The target is a CdiI immunity protein domain-containing protein. The site is a mostly helical surface, approached here by a 91-residue helical minibinder. All structures and binding effects below are predictions, and none has been measured.

Target sequence: MTNKEIETLDLFIYRTSMWINPIDKNTITSFIHGFEAGTDKKSFTSLLKDYLESEHNINGSNQGWPNQVLLYAQKNELSWSNAFLELGITIISKLKTVANNELS

Starting binder: NKKLSKDEEEEELEEILLFIAYLYAYFFFKILKKFPDVDPEELQKEMNKIHKKFSKGPGKNKKETYEEFSKEAEKLYKKVEKRQEEKKKAQ

Folding the sequences together gives this model.
């Protein structure tokens, strides 16, 4: 992902209500799918899936990433949307690290 | 005589808002990818003007609503393209 795309997705995560209403699993999922269709990249959802599998042992092999977020939410006693926002902060940080390494 | 009950109107609006979130993000990032110098806040204001036209469920079917949203977003794409071309000529 470009730095501009990462920064704009970061704005979505910090100011979600400026982009969508209501803020819930279905509207967030639709926005993210639209985002990845518009950028023509799956970097965010791929890294999210890999992170949940490797760091939290939440497998999504035959399930979509929204179900992996649901399992994370249940495990951590969060709403789906709060789980997504928490994970989104982590994945944005990882995307920034990947982008910087590729420039080196 | 009556088009939709109150509950049916609320369900239709929820479905419209869901897919409009997809279309909004799709066109927003399509424009941002093609024209990386565009200010995201300025683009958001213009995309919000389009969204506002379709936030009420106008009594048309969902397909027509989505097609009209997409036409307005493509017009915005062309408008941004023209602005970018004019900026290059002014340099």
């Amino acid at each position: 992902m470009t730095n501009k795309e990462i920064e704009t997705l970061d704005l979505f995560i910090y100011r979600t209500s400026m982009w969508i209403n209501p803020i819930d699993k279905n509207t967030i999922t639709s926005f993210i799918h639209g985002f990845e269709a518009g950028t023509d990249k799956k970097s965010f959802t791929s890294l999210l899936k890999d992170y949940l599998e490797s760091e939290h042992n939440i497998n999504g092999s035959n399930q979509g990433w929204p179900n992996q977020v649901l399992l994370y939410a249940q495990k951590n006693e969060l709403s789906w949307s709060n789980a997504f926002l928490e994970l989104g902060i982590t994945i944005i940080s990882k995307l920034k690290t990947v982008a910087n390494n590729e420039l080196s | 005589n009556k088009k939709l009950s109150k509950d049916e109107e609320e369900e239709e609006l929820e479905e419209i808002l869901l897919f409009i979130a997809y279309l909004y993000a799709y066109f927003f990032f399509k424009i941002l990818k093609k024209f990386p110098d565009v200010d995201p806040e300025e683009l958001q204001k213009e995309m919000n003007k389009i969204h506002k036209k379709f936030s009420k469920g106008p009594g048309k079917n969902k397909k027509e609503t989505y097609e009209e949203f997409s036409k307005e977003a493509e017009k915005l794409y062309k408008k941004v393209e023209k602005r970018q071309e004019e900026k290059k000529k002014a340099q």

The binder's first helix lies across target Phe31, Gly34 and Gly38, with Thr8 and Trp19 alongside. The following loop and second helix reach target Lys4 and Met18. Each candidate changes the parent sequence, meaning the best binder so far.

## Candidate 1: K30R, P40V

Binder Lys30, in the first helix, grazes target Gly38, while Pro40, in the second, rests against target Lys4. The variant's predicted binding outperforms the parent sequence, and both changes carry forward. Arg30 packs against Gly38, Val40 keeps the Lys4 contact, and binder Gln44 now packs on target Met18. Closer packing may explain the gain, though neither change is isolated.

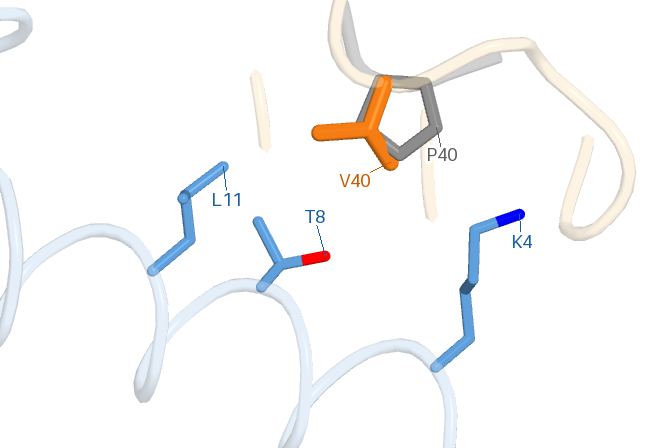
P40V near target Lys4, Thr8 and Leu11, with the old side chain gray, the new one orange and target residues blue. In every panel, a dashed line is a polar contact in that particular model; a bond that most other predictions lack is treated as absent in the text.

## Candidate 2: Y22E, K33Q

Binder Tyr22 covers target Ser30, His33, Gly34 and Ala37, and Lys33 hydrogen-bonds to the backbone of target Thr39. The modelled interaction loses strength against the parent sequence. Gln33 preserves that bond, but Glu22 reaches only Ser30. Losing the ring's broad coverage is a plausible cost.

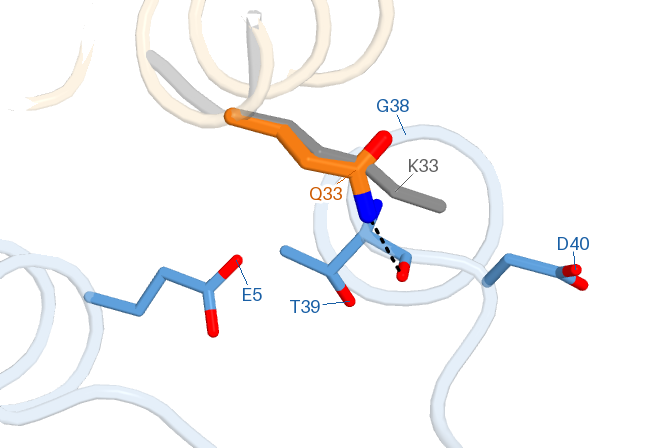
K33Q beside target Glu5, Gly38, Thr39 and Asp40.

## Candidate 3: A21Q, A25F, V40P

Binder Ala21 brushes target Thr27, Ser30 and Phe31, Ala25 sits against Phe31, Gly34 and Phe35, and Val40 meets Lys4. With these changes, binding holds steady in the model, and the parent sequence stays. Gln21 hydrogen-bonds to Thr27 and Ser30, and Phe25 reaches target Trp19 and Ile20. Pro40 lets go of Lys4 and neighboring binder tyrosines lose some packing, so gains and losses may cancel.

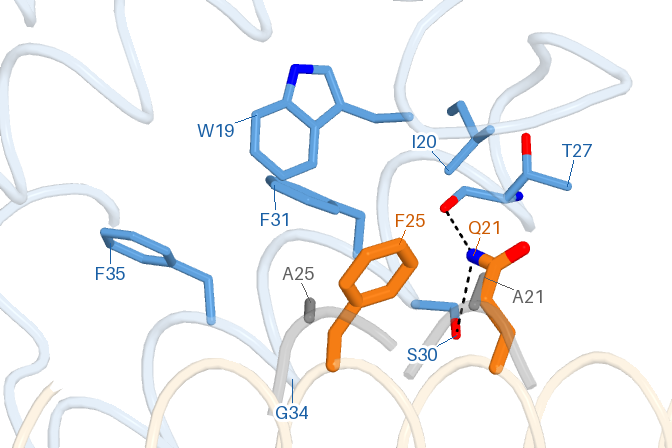
A25F and A21Q among target Trp19, Ile20, Thr27, Ser30, Phe31 and Gly34.

## Candidate 4: I16L, A21Q, P36D

Binder Ile16 has no stable partner, Ala21 lies lightly on the target, and the backbone of loop residue Pro36 hydrogen-bonds to target Lys4. The mutant is expected to bind much as the parent sequence does and is not kept. Leu16 and Asp36 make no lasting contact, while Gln21 packs against target Ile20, Ser30 and Phe31. That packing may offset the lost loop bond.

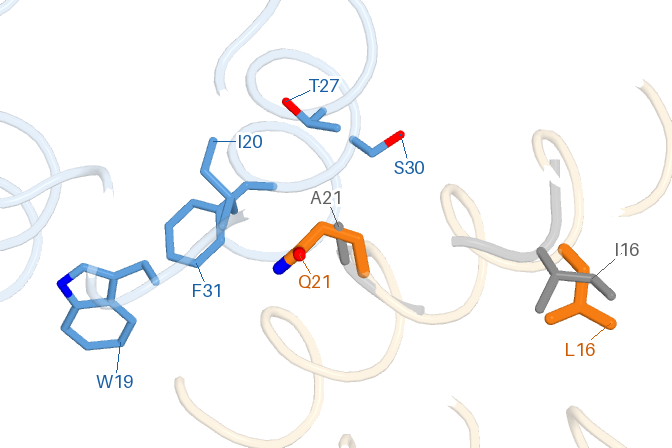
A21Q and I16L, with target Trp19, Ile20, Thr27, Ser30 and Phe31.

## Candidate 5: R30K, K52E

Binder Arg30 leans on target Gly38, while Lys52, in the second helix, has no regular target contact. Predicted binding parallels the parent sequence, which is retained. Lys30 only skims Gly38, and Glu52 finds no partner. Arginine's closer contact apparently matters little in this background.

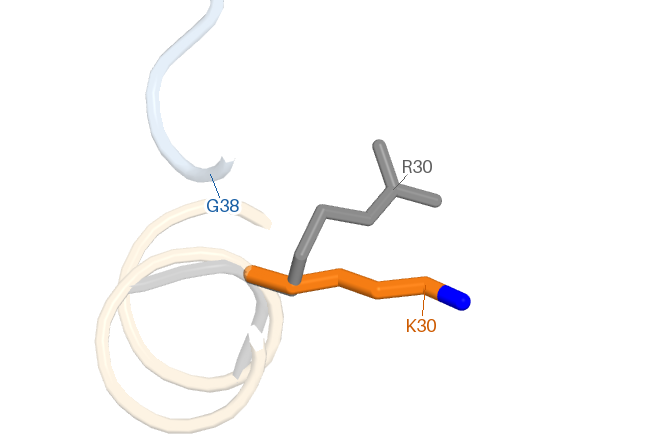
R30K next to target Gly38.

## Candidate 6: Y22F, R30M, K33Q

Binder Tyr22 spans target Ser30 to Ala37, Arg30 meets Gly38, and Lys33 bonds to Thr39. The computed interaction loses a great deal of strength against the parent sequence. All three replacements keep their contacts, although binder Leu18 and Gln44 lose hydrogen bonds to target Ser30 and Met18. The contacts hardly explain so large a drop. Removing two positive charges near target Asp40 might contribute.

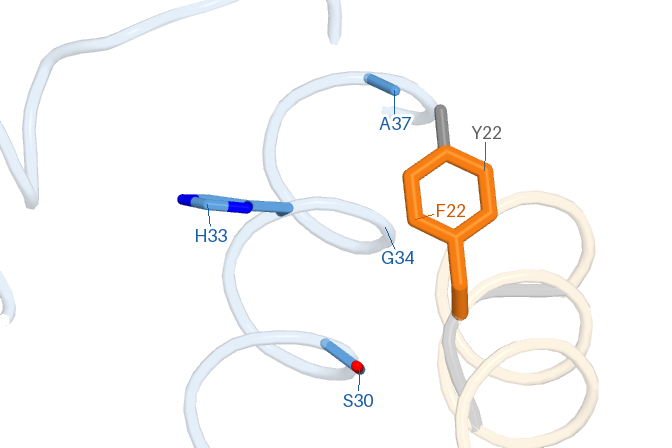
Y22F against target Ser30, His33, Gly34 and Ala37.

## Candidate 7: R30F, K33A, Q44H

Binder Arg30 and Lys33 hold target Gly38 and Thr39, while Gln44 bonds to the Met18 backbone and packs on Met18 and Trp19. Binding drops sharply, per the model. The binder shifts, with Phe30 and Ala33 settling around Gly38 and His44 leaving the target. The new nonpolar contacts probably cannot replace the hydrogen bonds lost on separate helices.

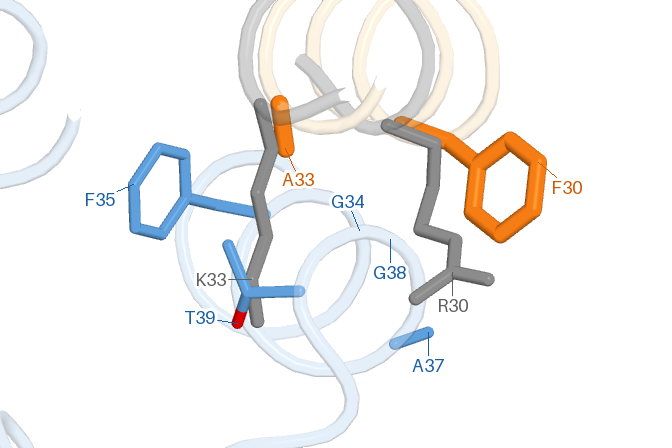
K33A and R30F near target Gly34, Phe35, Ala37, Gly38 and Thr39, with the old binder laid onto the new pose.

## Candidate 8: F28D, P36F

Binder Phe28 packs against target Thr8 and Trp19, and Pro36 offers its backbone to Lys4. The mutant is predicted to bind far less avidly than the parent sequence. No reliable pose emerges, so the new contacts are unknown. A charged aspartate is likely a poor substitute for a ring beside tryptophan, though the loop change may also matter.

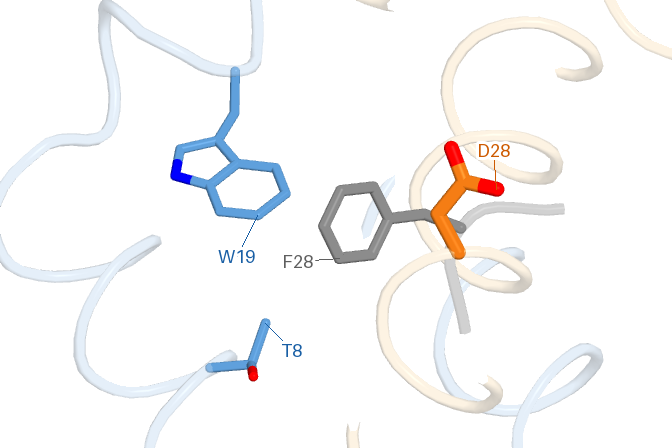
F28D by target Thr8 and Trp19, with the variant laid onto the earlier design's pose.

## Candidate 9: L32P, V40Y

Binder Leu32 nestles against target Lys4, Glu5 and Thr8, and Val40 also touches Lys4. Predicted binding underperforms the parent sequence by a wide margin. Pro32 loses its partners, Tyr40 only brushes Thr8, and binder Val38 loses its backbone bond to Lys4. Proline may distort the first helix, and tyrosine may be too bulky here.

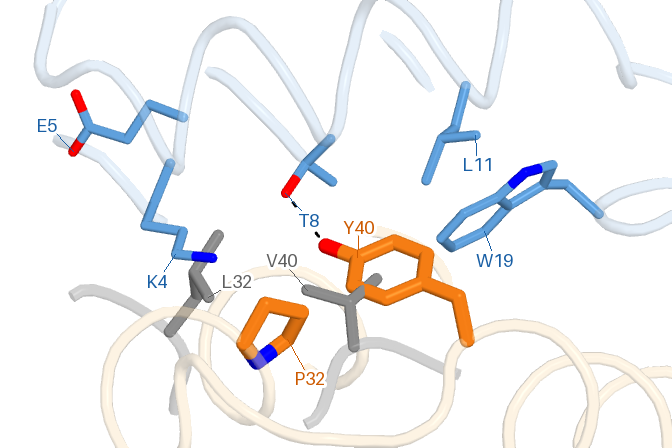
V40Y and L32P around target Lys4, Glu5, Thr8, Leu11 and Trp19.

## Candidate 10: A25G, R30K, F54I

Binder Ala25 contacts target Phe31, Gly34 and Phe35, Arg30 contacts Gly38, and Phe54 has no steady partner. The modelled interaction keeps the strength of the parent sequence, without displacing it. Gly25 makes only faint contact, Lys30 still reaches Gly38, and Ile54 stays uninvolved. A new backbone hydrogen bond between binder Tyr26 and target Gly34 may compensate for losses elsewhere.

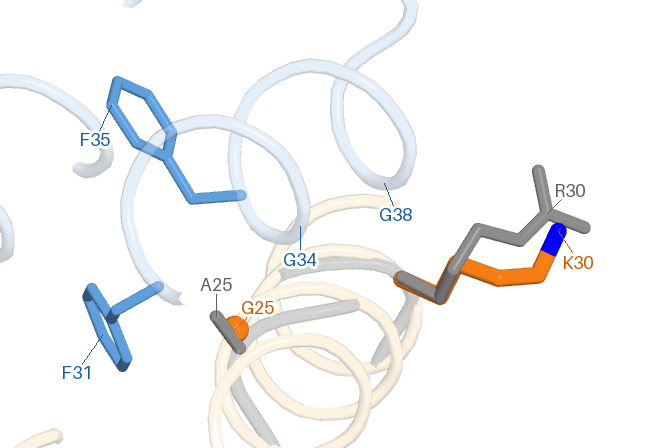
A25G and R30K facing target Phe31, Gly34, Phe35 and Gly38.

## Candidate 11: Y24M, V40T

Binder Tyr24 rests on target Trp19, and Val40 on Lys4. With this pair, computed binding drops. Both replacements keep those partners, but binder Phe29 loses target Phe31 and Leu32 loses Thr8. Contacts also form elsewhere, so the cause is unclear. Methionine may fit the tryptophan less well than a ring does, and threonine is more polar than valine.

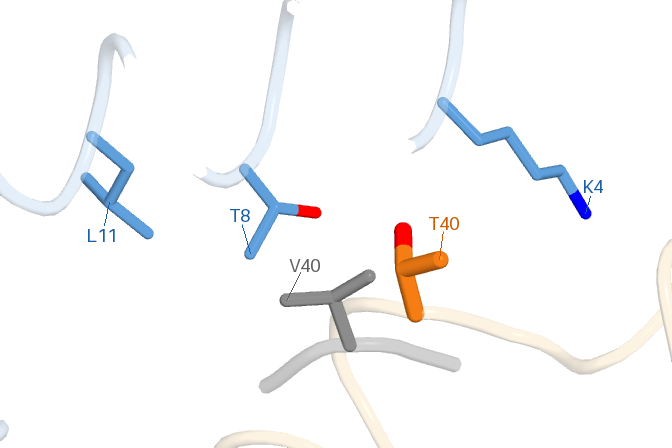
V40T near target Lys4, Thr8 and Leu11.

## Candidate 12: L32Y, K33R

Binder Leu32 touches target Lys4, Glu5 and Thr8, while Lys33 bonds to the Thr39 backbone. The mutant is expected to bind less avidly than the parent sequence. Tyr32 misses Thr8, and Arg33 trades the backbone bond for a salt bridge with target Asp40. Binder Asp37 also pairs with Lys4, but Val38 loses its bond there. The salt bridges seem insufficient to repay the lost fit.

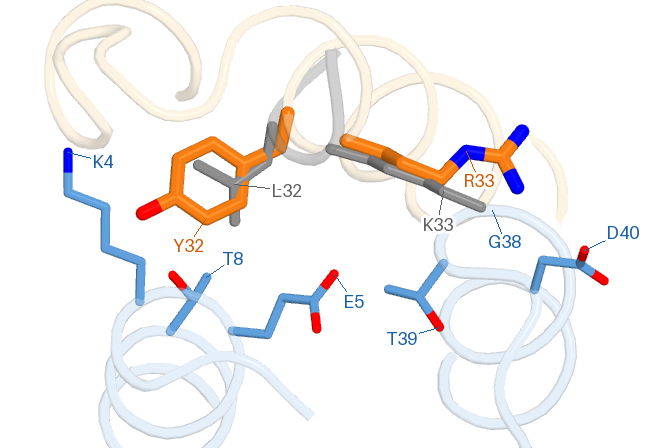
K33R and L32Y with target Lys4, Glu5, Thr8, Gly38, Thr39 and Asp40.

## Candidate 13: E14F, F28L

Binder Glu14 just reaches target Asn26, and Phe28 bridges Thr8 and Trp19. The variant's predicted binding falls short of the parent sequence. Phe14 finds no stable partner, and Leu28 keeps only Trp19. Leucine is hydrophobic but perhaps too small to span the patch.

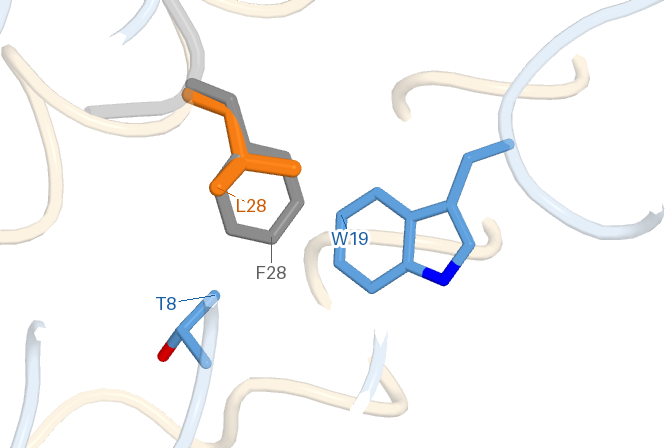
F28L beside target Thr8 and Trp19.

## Candidate 14: F29P, L32H, Q44L

Binder Phe29 sits among target Thr8, Phe31, Phe35, Gly38 and Thr39. Leu32 adjoins Lys4, Glu5 and Thr8, and Gln44 holds Met18 and Trp19. The predicted interaction is much weaker than that of the parent sequence. The model cannot place the binder with confidence. Proline removes a central ring and probably disrupts the helix, while leucine lacks glutamine's hydrogen-bonding group.

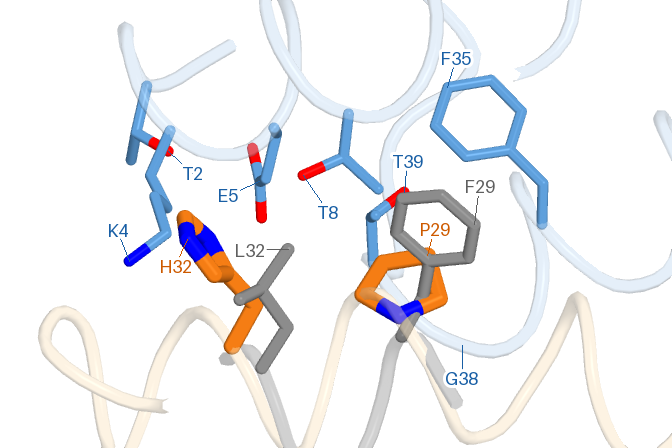
F29P and L32H near target Lys4, Glu5, Thr8, Phe35, Gly38 and Thr39, with the variant laid onto the earlier design's pose.

## Candidate 15: A25I, F28Y

Binder Ala25 lies against target Phe31, Gly34 and Phe35, and Phe28 against Thr8 and Trp19. Binding drops steeply in the model. Ile25 adds a Trp19 contact, whereas Tyr28 leaves Thr8 and scarcely meets Trp19. The added hydroxyl may suit this patch poorly. Size alone at position 25 is an unlikely explanation, since a variant with phenylalanine there held level, though isoleucine's branching could matter.

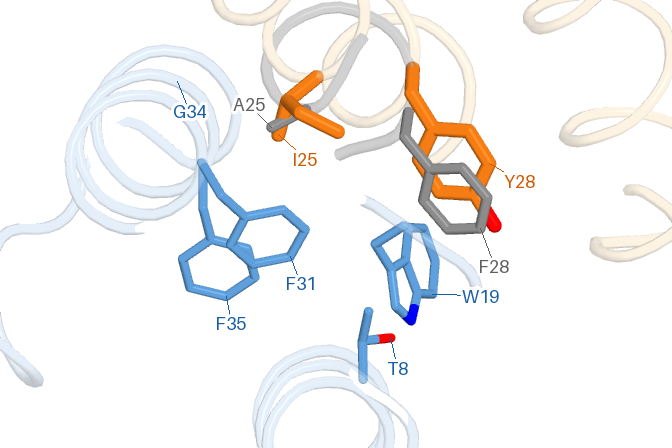
A25I and F28Y among target Thr8, Trp19, Phe31, Gly34 and Phe35.

## Candidate 16: A21T, N48H, K62F

Binder Ala21 grazes target Thr27, Ser30 and Phe31. Asn48, in the second helix, skims Met18, and Lys62, in the third, has no steady partner. The mutant is predicted to bind more avidly than the parent sequence, and all three changes are kept. Thr21 packs on Ser30 and Phe31, His48 brushes Met18 and Trp19, and Phe62 stays uninvolved. Binder Tyr24 gains a hydrogen bond to the Trp19 backbone. That bond and the closer fit at position 21 may outweigh contacts lost nearby, but no single change can be credited.

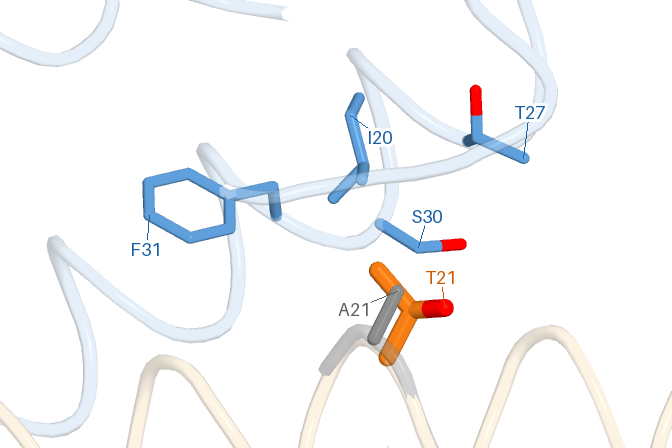
A21T beside target Ile20, Thr27, Ser30 and Phe31.

## What the target favors

Candidate 16 is the best overall, carrying A21T, K30R, P40V, N48H and K62F. It has a confidently modelled interface and far better predicted binding than the starting binder.

Final binder: NKKLSKDEEEEELEEILLFITYLYAYFFFRILKKFPDVDVEELQKEMHKIHKKFSKGPGKNFKETYEEFSKEAEKLYKKVEKRQEEKKKAQ

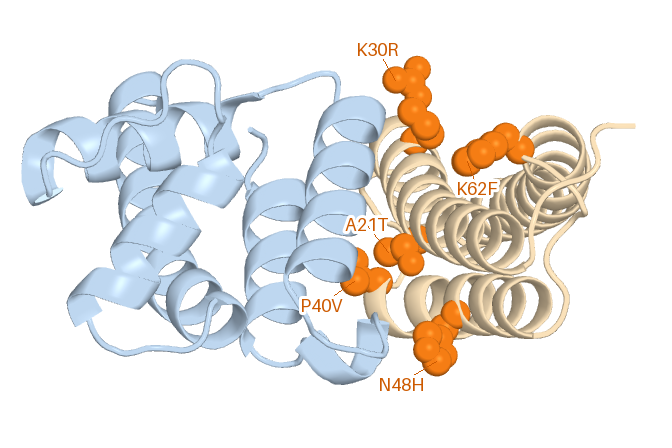
The final complex, with the target pale blue, the binder pale orange and side chains that differ from the start as orange spheres.

Because changes came in groups, preferences at single positions are inferences. The predictions favor an intact first helix with an aromatic face. Binder Phe28 and Phe29 cover target Thr8, Trp19 and Phe31, Tyr24 packs and hydrogen-bonds at Trp19, and Tyr22 and Tyr26 lie over the surface around Gly34. Threonine suits binder position 21, and position 25 accepts several sizes.

At the edges, the predictions favor binder Leu32 and Val40 against target Lys4, arginine or lysine at position 30, Lys33 near target Thr39, and Gln44 bonding to the Met18 backbone. They argue against proline in the contacting helix, replacing Phe28, stripping the positive charges from positions 30 and 33, and trading close packing and backbone hydrogen bonds for salt bridges.